The target is a cupin domain-containing protein from Bacteroidota, and the sequence used here may represent a single domain of it.

Target sequence: MKLAIRPEKLSSAFRKHHIEGLPFAASLNEFSAPDNGDPHDHPFDFITHILSGGYTERVYSIDSAGGFAFRDIEREPGTSHFVKATDIHQIIFLPAGHCITLMIPQSGHARETCFYRFSEGKAYYRLWNKRKFIPVT

The binding site lay across a set of β-strands and their adjoining loops, a largely hydrophobic surface interspersed with histidines and serines. A helical, 90-residue minibinder met it with helices 1 and 4.

Starting binder: MSLEEKQLKASTKATKLVAKKVEKILKDNGTLTDEDVEEIVVDFLKDNPDLLKIIFPDFSDEEIAESFIVVAAISALFVFESKKKRKKKR

Backbone model:
């Protein structure tokens, strides 16, 4: 077994440990606080295994009129779920003060990551490399 | 139940089974050797062939299946060591 771990600090709340030397992509994701940024989507589909701690995520949907809804989902240790690249979420709470997940990206990716804001019944977005939020519709 | 849901449930079960073996070895021996990981892989492939077929339906690539079990073992070790660090008072 000739695997290497490459750590990457993504924020004060989030550290990723890339597992290299595999025939597939995988990382251990370590959260020490809820997301400190806006709700966001993802560049690729992935499977996530909740190994320790757990988190509560707020998952958003946006309708064709630019309105939105959300629901909060508790992800307990010992569970796993599939995440679509277009799923919009924010980790809002760590019931154990920490969370460790195993993330296995699926092949391909859908798009560049967007950040979202939700105000007065309407959804707004920006690409990760842009400053201004504009209406989704 | 969709194929995606079956694969996810099987992956979750495999990860948990491997974690239990790793945790026992760590509790008994304090460390996880390469030989321990090899034994976990061999035993898992022998004991759980139906589970792996669900996760990897075209299971002609033993290297991918083996690598998944290794990742599960490394993940369990990481969780164990992280728990030790959190038990240190800050």
């Amino acid at each position: 077994m000739k695997l290497a771990i490459r750590p990457e600090k993504l924020s004060s709340a989030f550290r990723k440990h890339h597992i290299e030397g595999l025939p597939f992509a995988a990382s251990l994701n370590e959260f020490s606080a809820p997301d400190n940024g806006d709700p966001h989507d993802h560049p690729f589909d992935f499977i996530t295994h909740i190994l320790s701690g757990g988190y509560t995520e707020r998952v958003y949907s946006i309708d064709s009129a630019g309105g939105f809804a959300f629901r909060d989902i508790e992800r307990e240790p010992g569970t796993s779920h599939f995440v679509k690249a277009t799923d919009i979420h924010q980790i809002i709470f760590l019931p154990a003060g920490h969370c460790i997940t195993l993330m296995i990206p699926q092949s391909g990716h859908a798009r560049e990551t967007c950040f979202y804001r939700f105000s007065e019944g309407k959804a707004y977005y920006r690409l990760w490399n842009k400053r201004k939020f504009i209406p989704v519709t | 139940m969709s194929l995606e849901e079956k694969q996810l449930k099987a992956s979750t079960k495999a990860t948990k089974l491997v974690a239990k073996k790793v945790e026992k070895i760590l509790k008994d021996n304090g460390t996880l050797t390469d030989e321990d990981v090899e034994e976990i892989v061999v035993d898992f492939l022998k004991d759980n062939p139906d589970l792996l077929k669900i996760i990897f339906p075209d299971f002609s690539d033993e290297e991918i299946a083996e690598s998944f079990i290794v990742v599960a073992a490394i993940s369990a070790l990481f969780v164990f060591e992280s728990k030790k660090k959190r038990k240190k008072k800050r």

All structures and binding effects described here were computed, and none has been checked by experiment. Each mutant was built on and compared with the current lead, initially the starting binder. Swaps always refer to the binder, and target residues are identified as such.

With E4A, V37E and F68L, computed binding went down sharply. On helix 4, F68 had rested against target F24 and I104, whereas the smaller leucine reached only F24. A4 still touched target F82, position 37 stayed off the interface, and T12 lost its hydrogen bond to target S80. Losing the aromatic ring may have mattered, and new contacts elsewhere did not compensate.

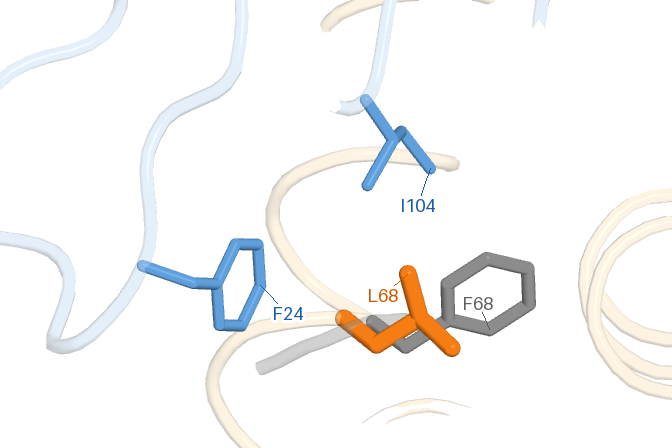
F68L beside target F24 and I104, with the old side chain in gray, the new one in orange and target residues in blue. Each close-up shows one of several predicted models, with close polar atoms joined by dashes; the text follows the consensus of the predictions, so the two can differ.

The T12Q, F68Q and F78T mutant was predicted to bind far worse. Q12 gave up the hydrogen bond to target S80, and neither Q68 nor T78 held a stable contact, although F78 had covered target H17, L28 and I100. The binder adopted a different pose, plausibly because two large hydrophobic side chains had become polar.

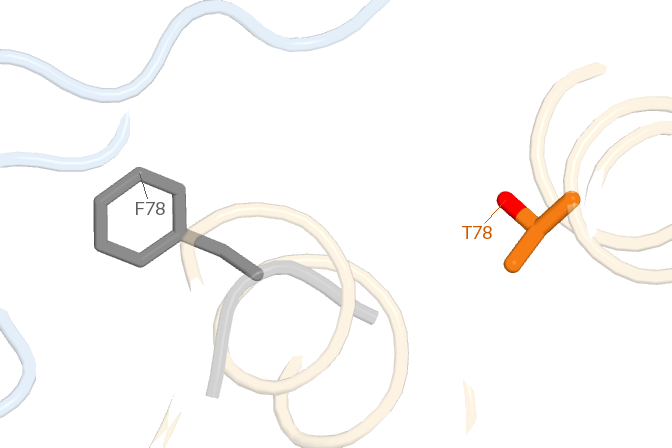
F78T, with the old binder laid onto the new pose and no target residue near enough to draw.

Predicted binding was much weaker with T12I, E63Q and F68M. Isoleucine stayed against target S80 but had no hydroxyl to bond with it, and Q63 lost a glancing contact with target P23. Methionine still reached target F24 and I104, so any cost at position 68 may have come from exchanging a flat ring for a flexible chain.

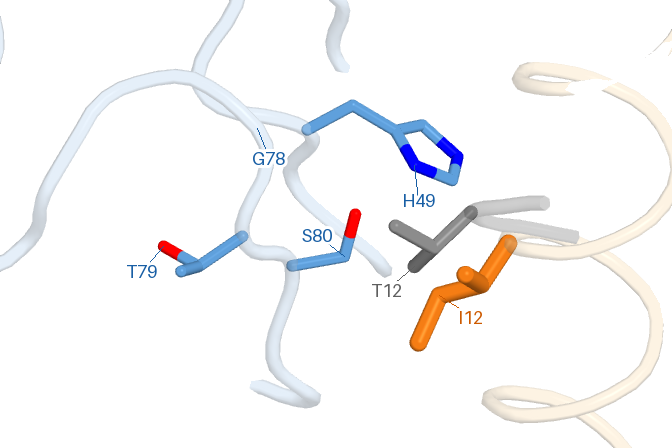
T12I among target H49, G78, T79 and S80.

K16R, V71P and R86Q greatly reduced predicted binding, and the mutant could not be placed reliably on the target. In the current lead, V71 nestled among target L22, F24 and L102, R86 hydrogen-bonded to target H98, and K16 grazed target G78. Proline within helix 4 was a likely culprit because it interrupts helical backbone hydrogen bonding.

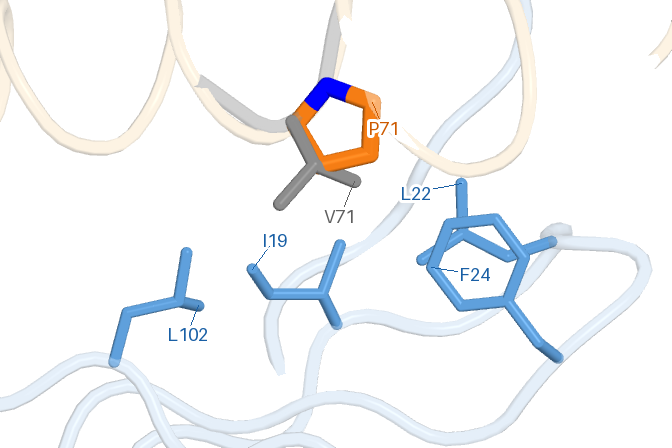
V71P laid onto the earlier pose, near target I19, L22, F24 and L102.

For L8K, S67A and V71A, computed binding fell steeply. Lysine at position 8 kept target S80 and H81 but lost the hydrophobic I47, and A67 traded target F24 for M1. A71 only skimmed the patch that valine had filled, suggesting that nonpolar packing had thinned on both helices.

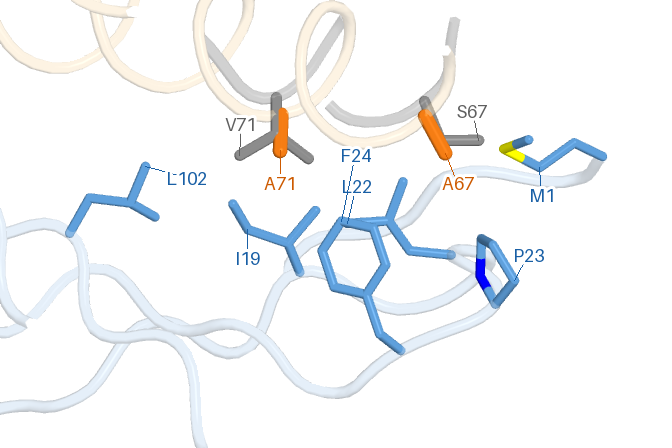
S67A and V71A with target M1, I19, L22, P23, F24 and L102.

E4L, L17I and F68Y left predicted binding essentially unchanged, and the current lead was kept. Tyrosine preserved the ring's packing against target F24 and I104 and added a hydrogen bond to target H49, without an evident net gain. L4 lay against target F82 as glutamate had, while position 17 made no lasting contact.

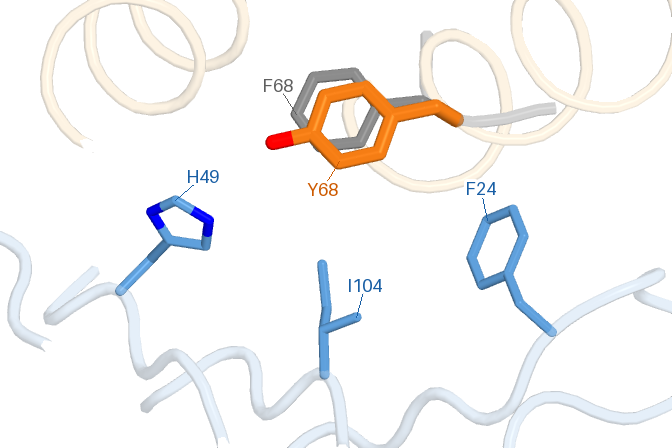
F68Y with target F24, H49 and I104.

Q7K with E63Y improved predicted binding, and this mutant became the current lead. Q7 had lacked a stable partner, but K7 hydrogen-bonded to target Q106. Where E63 had only brushed target P23, tyrosine lay against both M1 and P23, nonpolar surfaces that should suit a ring better than a carboxylate. F78 also picked up target E30. Either swap, or both, could have supplied the gain.

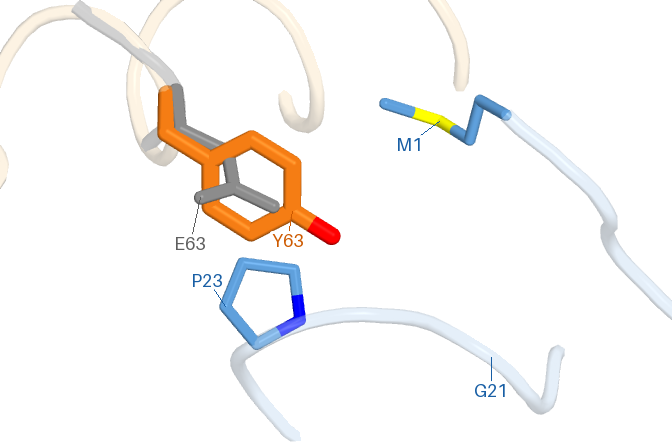
E63Y near target M1, G21 and P23.

The pair F78L and V79Y was predicted to bind much worse, with no dependable bound arrangement. F78 had spanned target H17, L28, E30 and I100, while V79 sat against target L51 and I100. Leucine may have underfilled the broad site, or tyrosine may have crowded its neighbor.

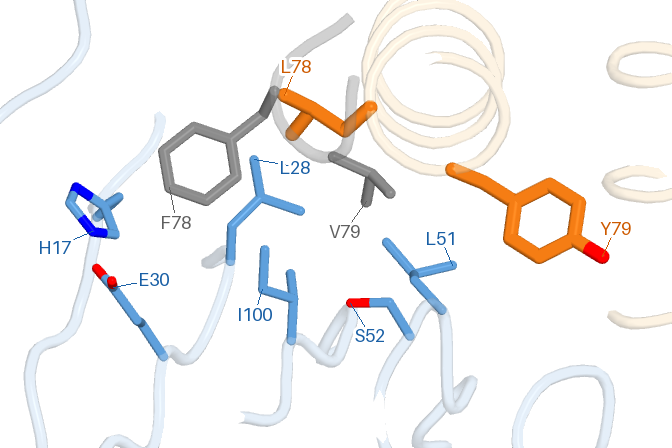
F78L and V79Y with target H17, L28, E30, L51, S52 and I100.

Computed binding went far down with F68S and V70Q. Serine lost target I104 and scarcely reached F24, probably leaving a gap where the ring had been. Q70 kept valine's contact with target M1 and added L3, and S11 gained a hydrogen bond to target H49. E4 also came near target D45, a potentially repulsive pairing.

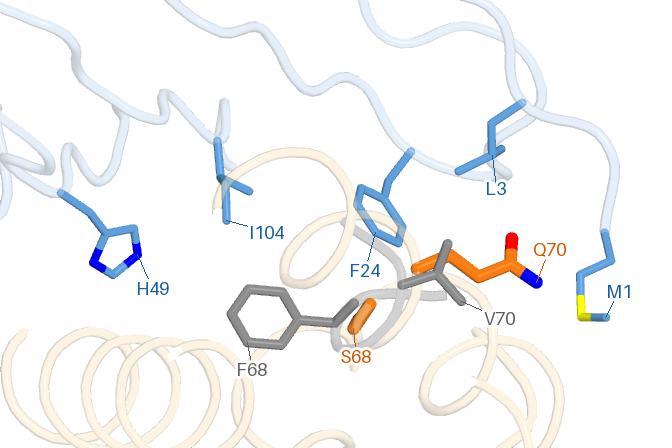
V70Q and F68S with target M1, L3, F24, H49 and I104.

S11H, E66I and S67V made predicted binding far weaker and left the pose uncertain. S11 had sat at the edge of target I47 and H49, S67 had fitted against target M1, P23 and F24, and E66 had no regular partner. The serines may have occupied spaces too tight for their replacements.

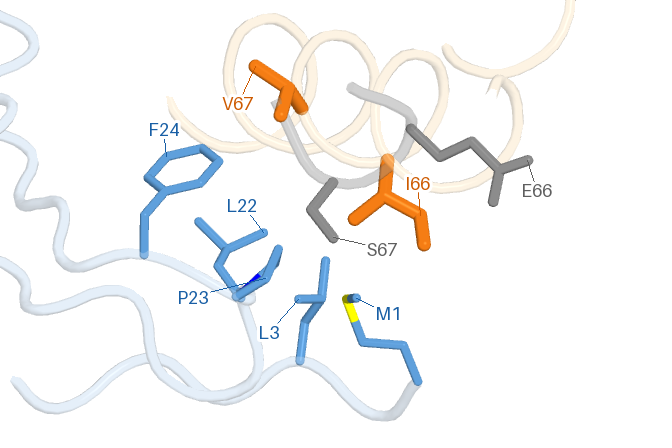
S67V and E66I near target M1, L3, L22, P23 and F24.

The S2T, F68Y and V70T mutant was predicted to bind about as well as the current lead and was not adopted. Y68 again retained target F24 and I104 while hydrogen-bonding to H49. Threonine, similar in shape to valine, maintained position 70's contact with target M1, and position 2 remained uninvolved.

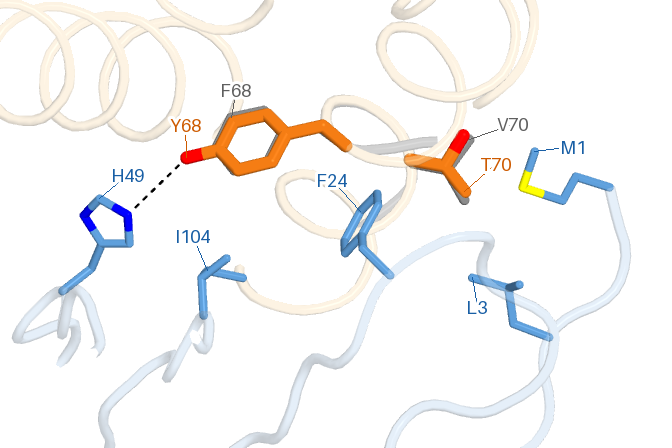
F68Y and V70T with target M1, L3, F24, H49 and I104.

With F56Y and V79W, predicted binding was heavily reduced. Y56, in a binder loop, newly reached target F24, but tryptophan left valine's partners, target L51 and I100, for S52. On helix 1, L8 lost target I47 and T12 lost its bond to target S80, though E4 gained a salt bridge to target K84. The bulky indole may have disturbed the fit well beyond its own site.

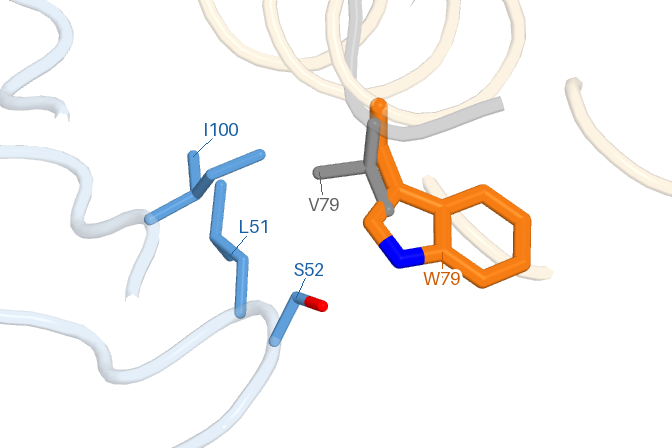
V79W beside target L51, S52 and I100.

Y63A, S67G and V79L sent computed binding down a long way. The binder sat differently, with positions 63 and 67 detached from the target's M1 and P23 region, and L79 grazing target G21 instead of resting on L51 and I100. Removing the ring and introducing helix-weakening glycine could both have loosened helix 4.

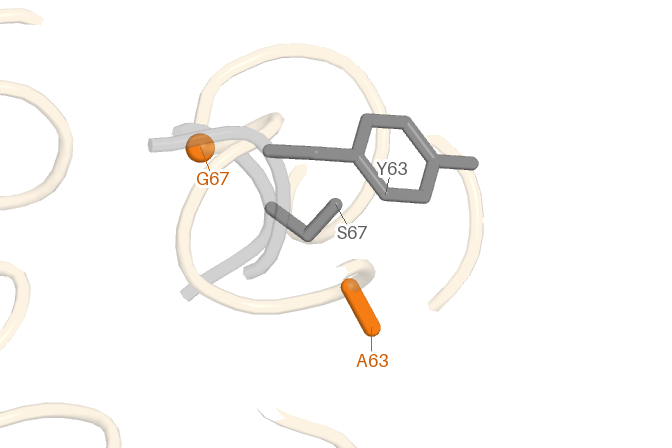
S67G and Y63A, with the old binder laid onto the new pose and no target residue near enough to draw.

The mutant carrying L8Y and E66M had much weaker predicted binding. Tyrosine kept leucine's contacts with target I47, S80 and H81 and added F82. Position 66 remained off the interface, and S67 lost target M1. These modest changes did not explain so large a drop.

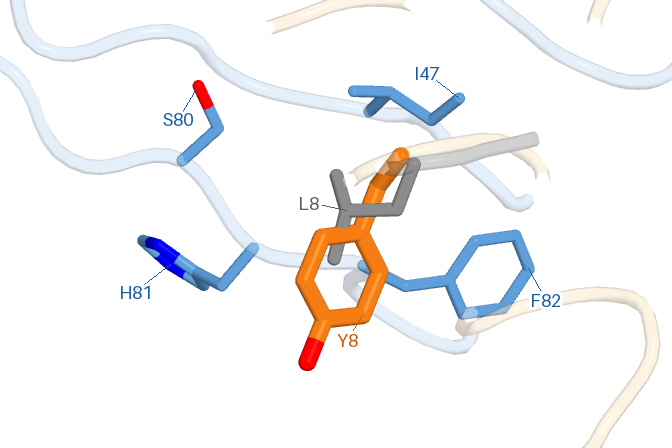
L8Y with target I47, S80, H81 and F82.

K7Q, Y63E and A72K together were predicted to bind far worse. In an altered pose, Q7 bonded to target Q106 and touched I47, E63 hardly reached target P23, and position 72 still had no stable partner. Because the other swaps simply restored starting residues, A72K probably caused the rearrangement, perhaps by upsetting the binder's own packing.

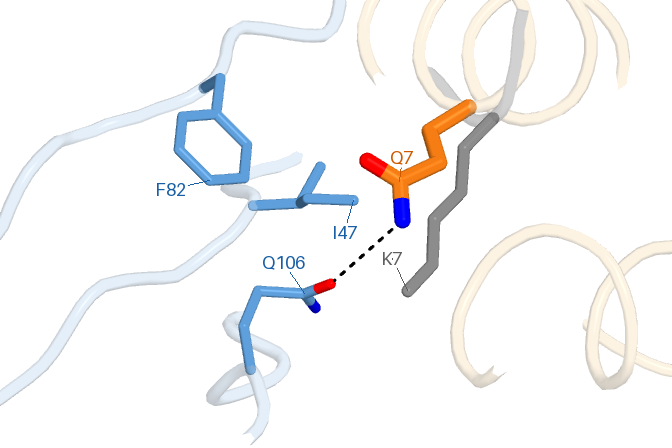
K7Q near target I47, F82 and Q106.

Predicted binding was weaker with V71Y, S75G and V79F. Y71 left target F24 and L102, spread over target I19, L22, A26, S27 and L28, and hydrogen-bonded to the I19 backbone. Position 75 remained marginal, while F79 exchanged target L51 and I100 for S52. The pose shifted and K16 lost its bond to the target G78 backbone, suggesting that the larger rings fitted only by displacing the binder.

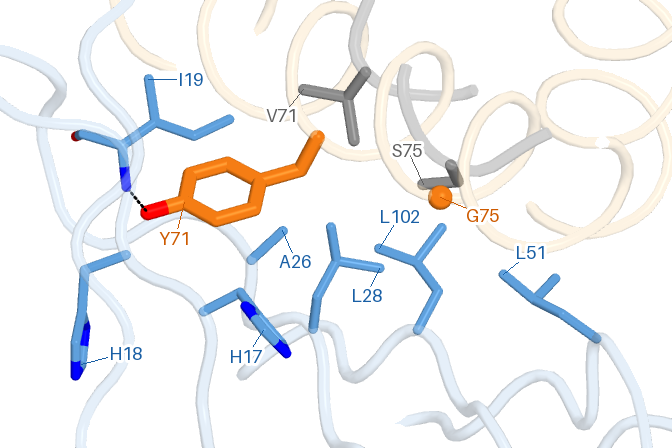
V71Y and S75G with target H17, H18, I19, A26, L28, L51 and L102.

With E4L, T15I and E66K, computed binding went up, making this mutant the current lead. L4 settled against target F82, which glutamate had only brushed in the preceding lead. T15 had skimmed target H49 and L51, whereas isoleucine packed against H49. Position 66 stayed free, and the packing of T12 on target S80 and S67 on target M1 lapsed. Extra nonpolar contact along helix 1 probably helped, though no swap was tested alone.

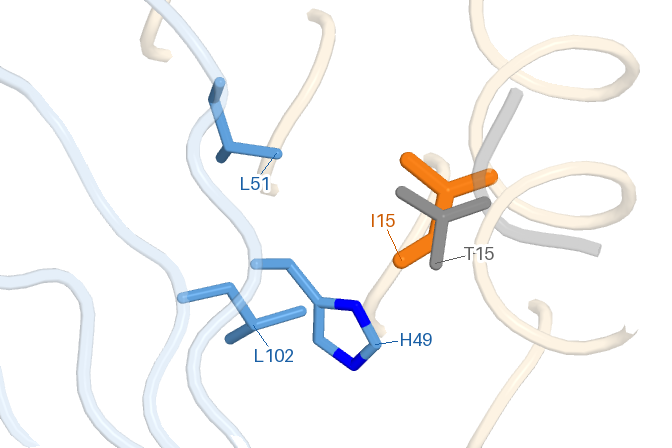
T15I beside target H49, L51 and L102.

That mutant was the best design overall, carrying E4L, Q7K, T15I, E63Y and E66K. It had a confidently modeled interface and was predicted to bind better than the starting binder.

Final binder: MSLLEKKLKASTKAIKLVAKKVEKILKDNGTLTDEDVEEIVVDFLKDNPDLLKIIFPDFSDEYIAKSFIVVAAISALFVFESKKKRKKKR

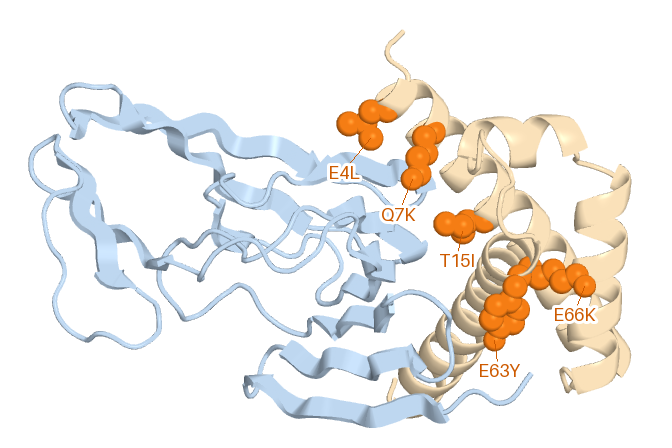
The final complex, with the target in pale blue, the binder in pale orange and side chains changed from the start as orange spheres.

On helix 4, the predictions favored aromatic rings interspersed with compact side chains. The rings were Y63 against target P23, phenylalanine or tyrosine at 68 against target F24 and I104, and F78 across target H17, L28, E30 and I100. The compact residues were S67 beside target P23 and F24, V71 among target L22, F24 and L102, and V79 against target L51 and I100. Position 70 accepted valine or threonine, and R86 supplied a hydrogen bond to target H98.

On helix 1, they favored aliphatic residues at 4, 8 and 15, facing target F82, I47 and H49 respectively, together with hydrogen bonds from K7, T12 and K16 to target Q106, S80 and the G78 backbone. Since swaps came in groups, each preference remained an inference. With that caveat, the predictions argued against removing the rings at 63, 68 or 78, enlarging 79, resizing 71, losing the hydroxyl at 12, placing lysine at 8 or 72, or putting proline or glycine into helix 4.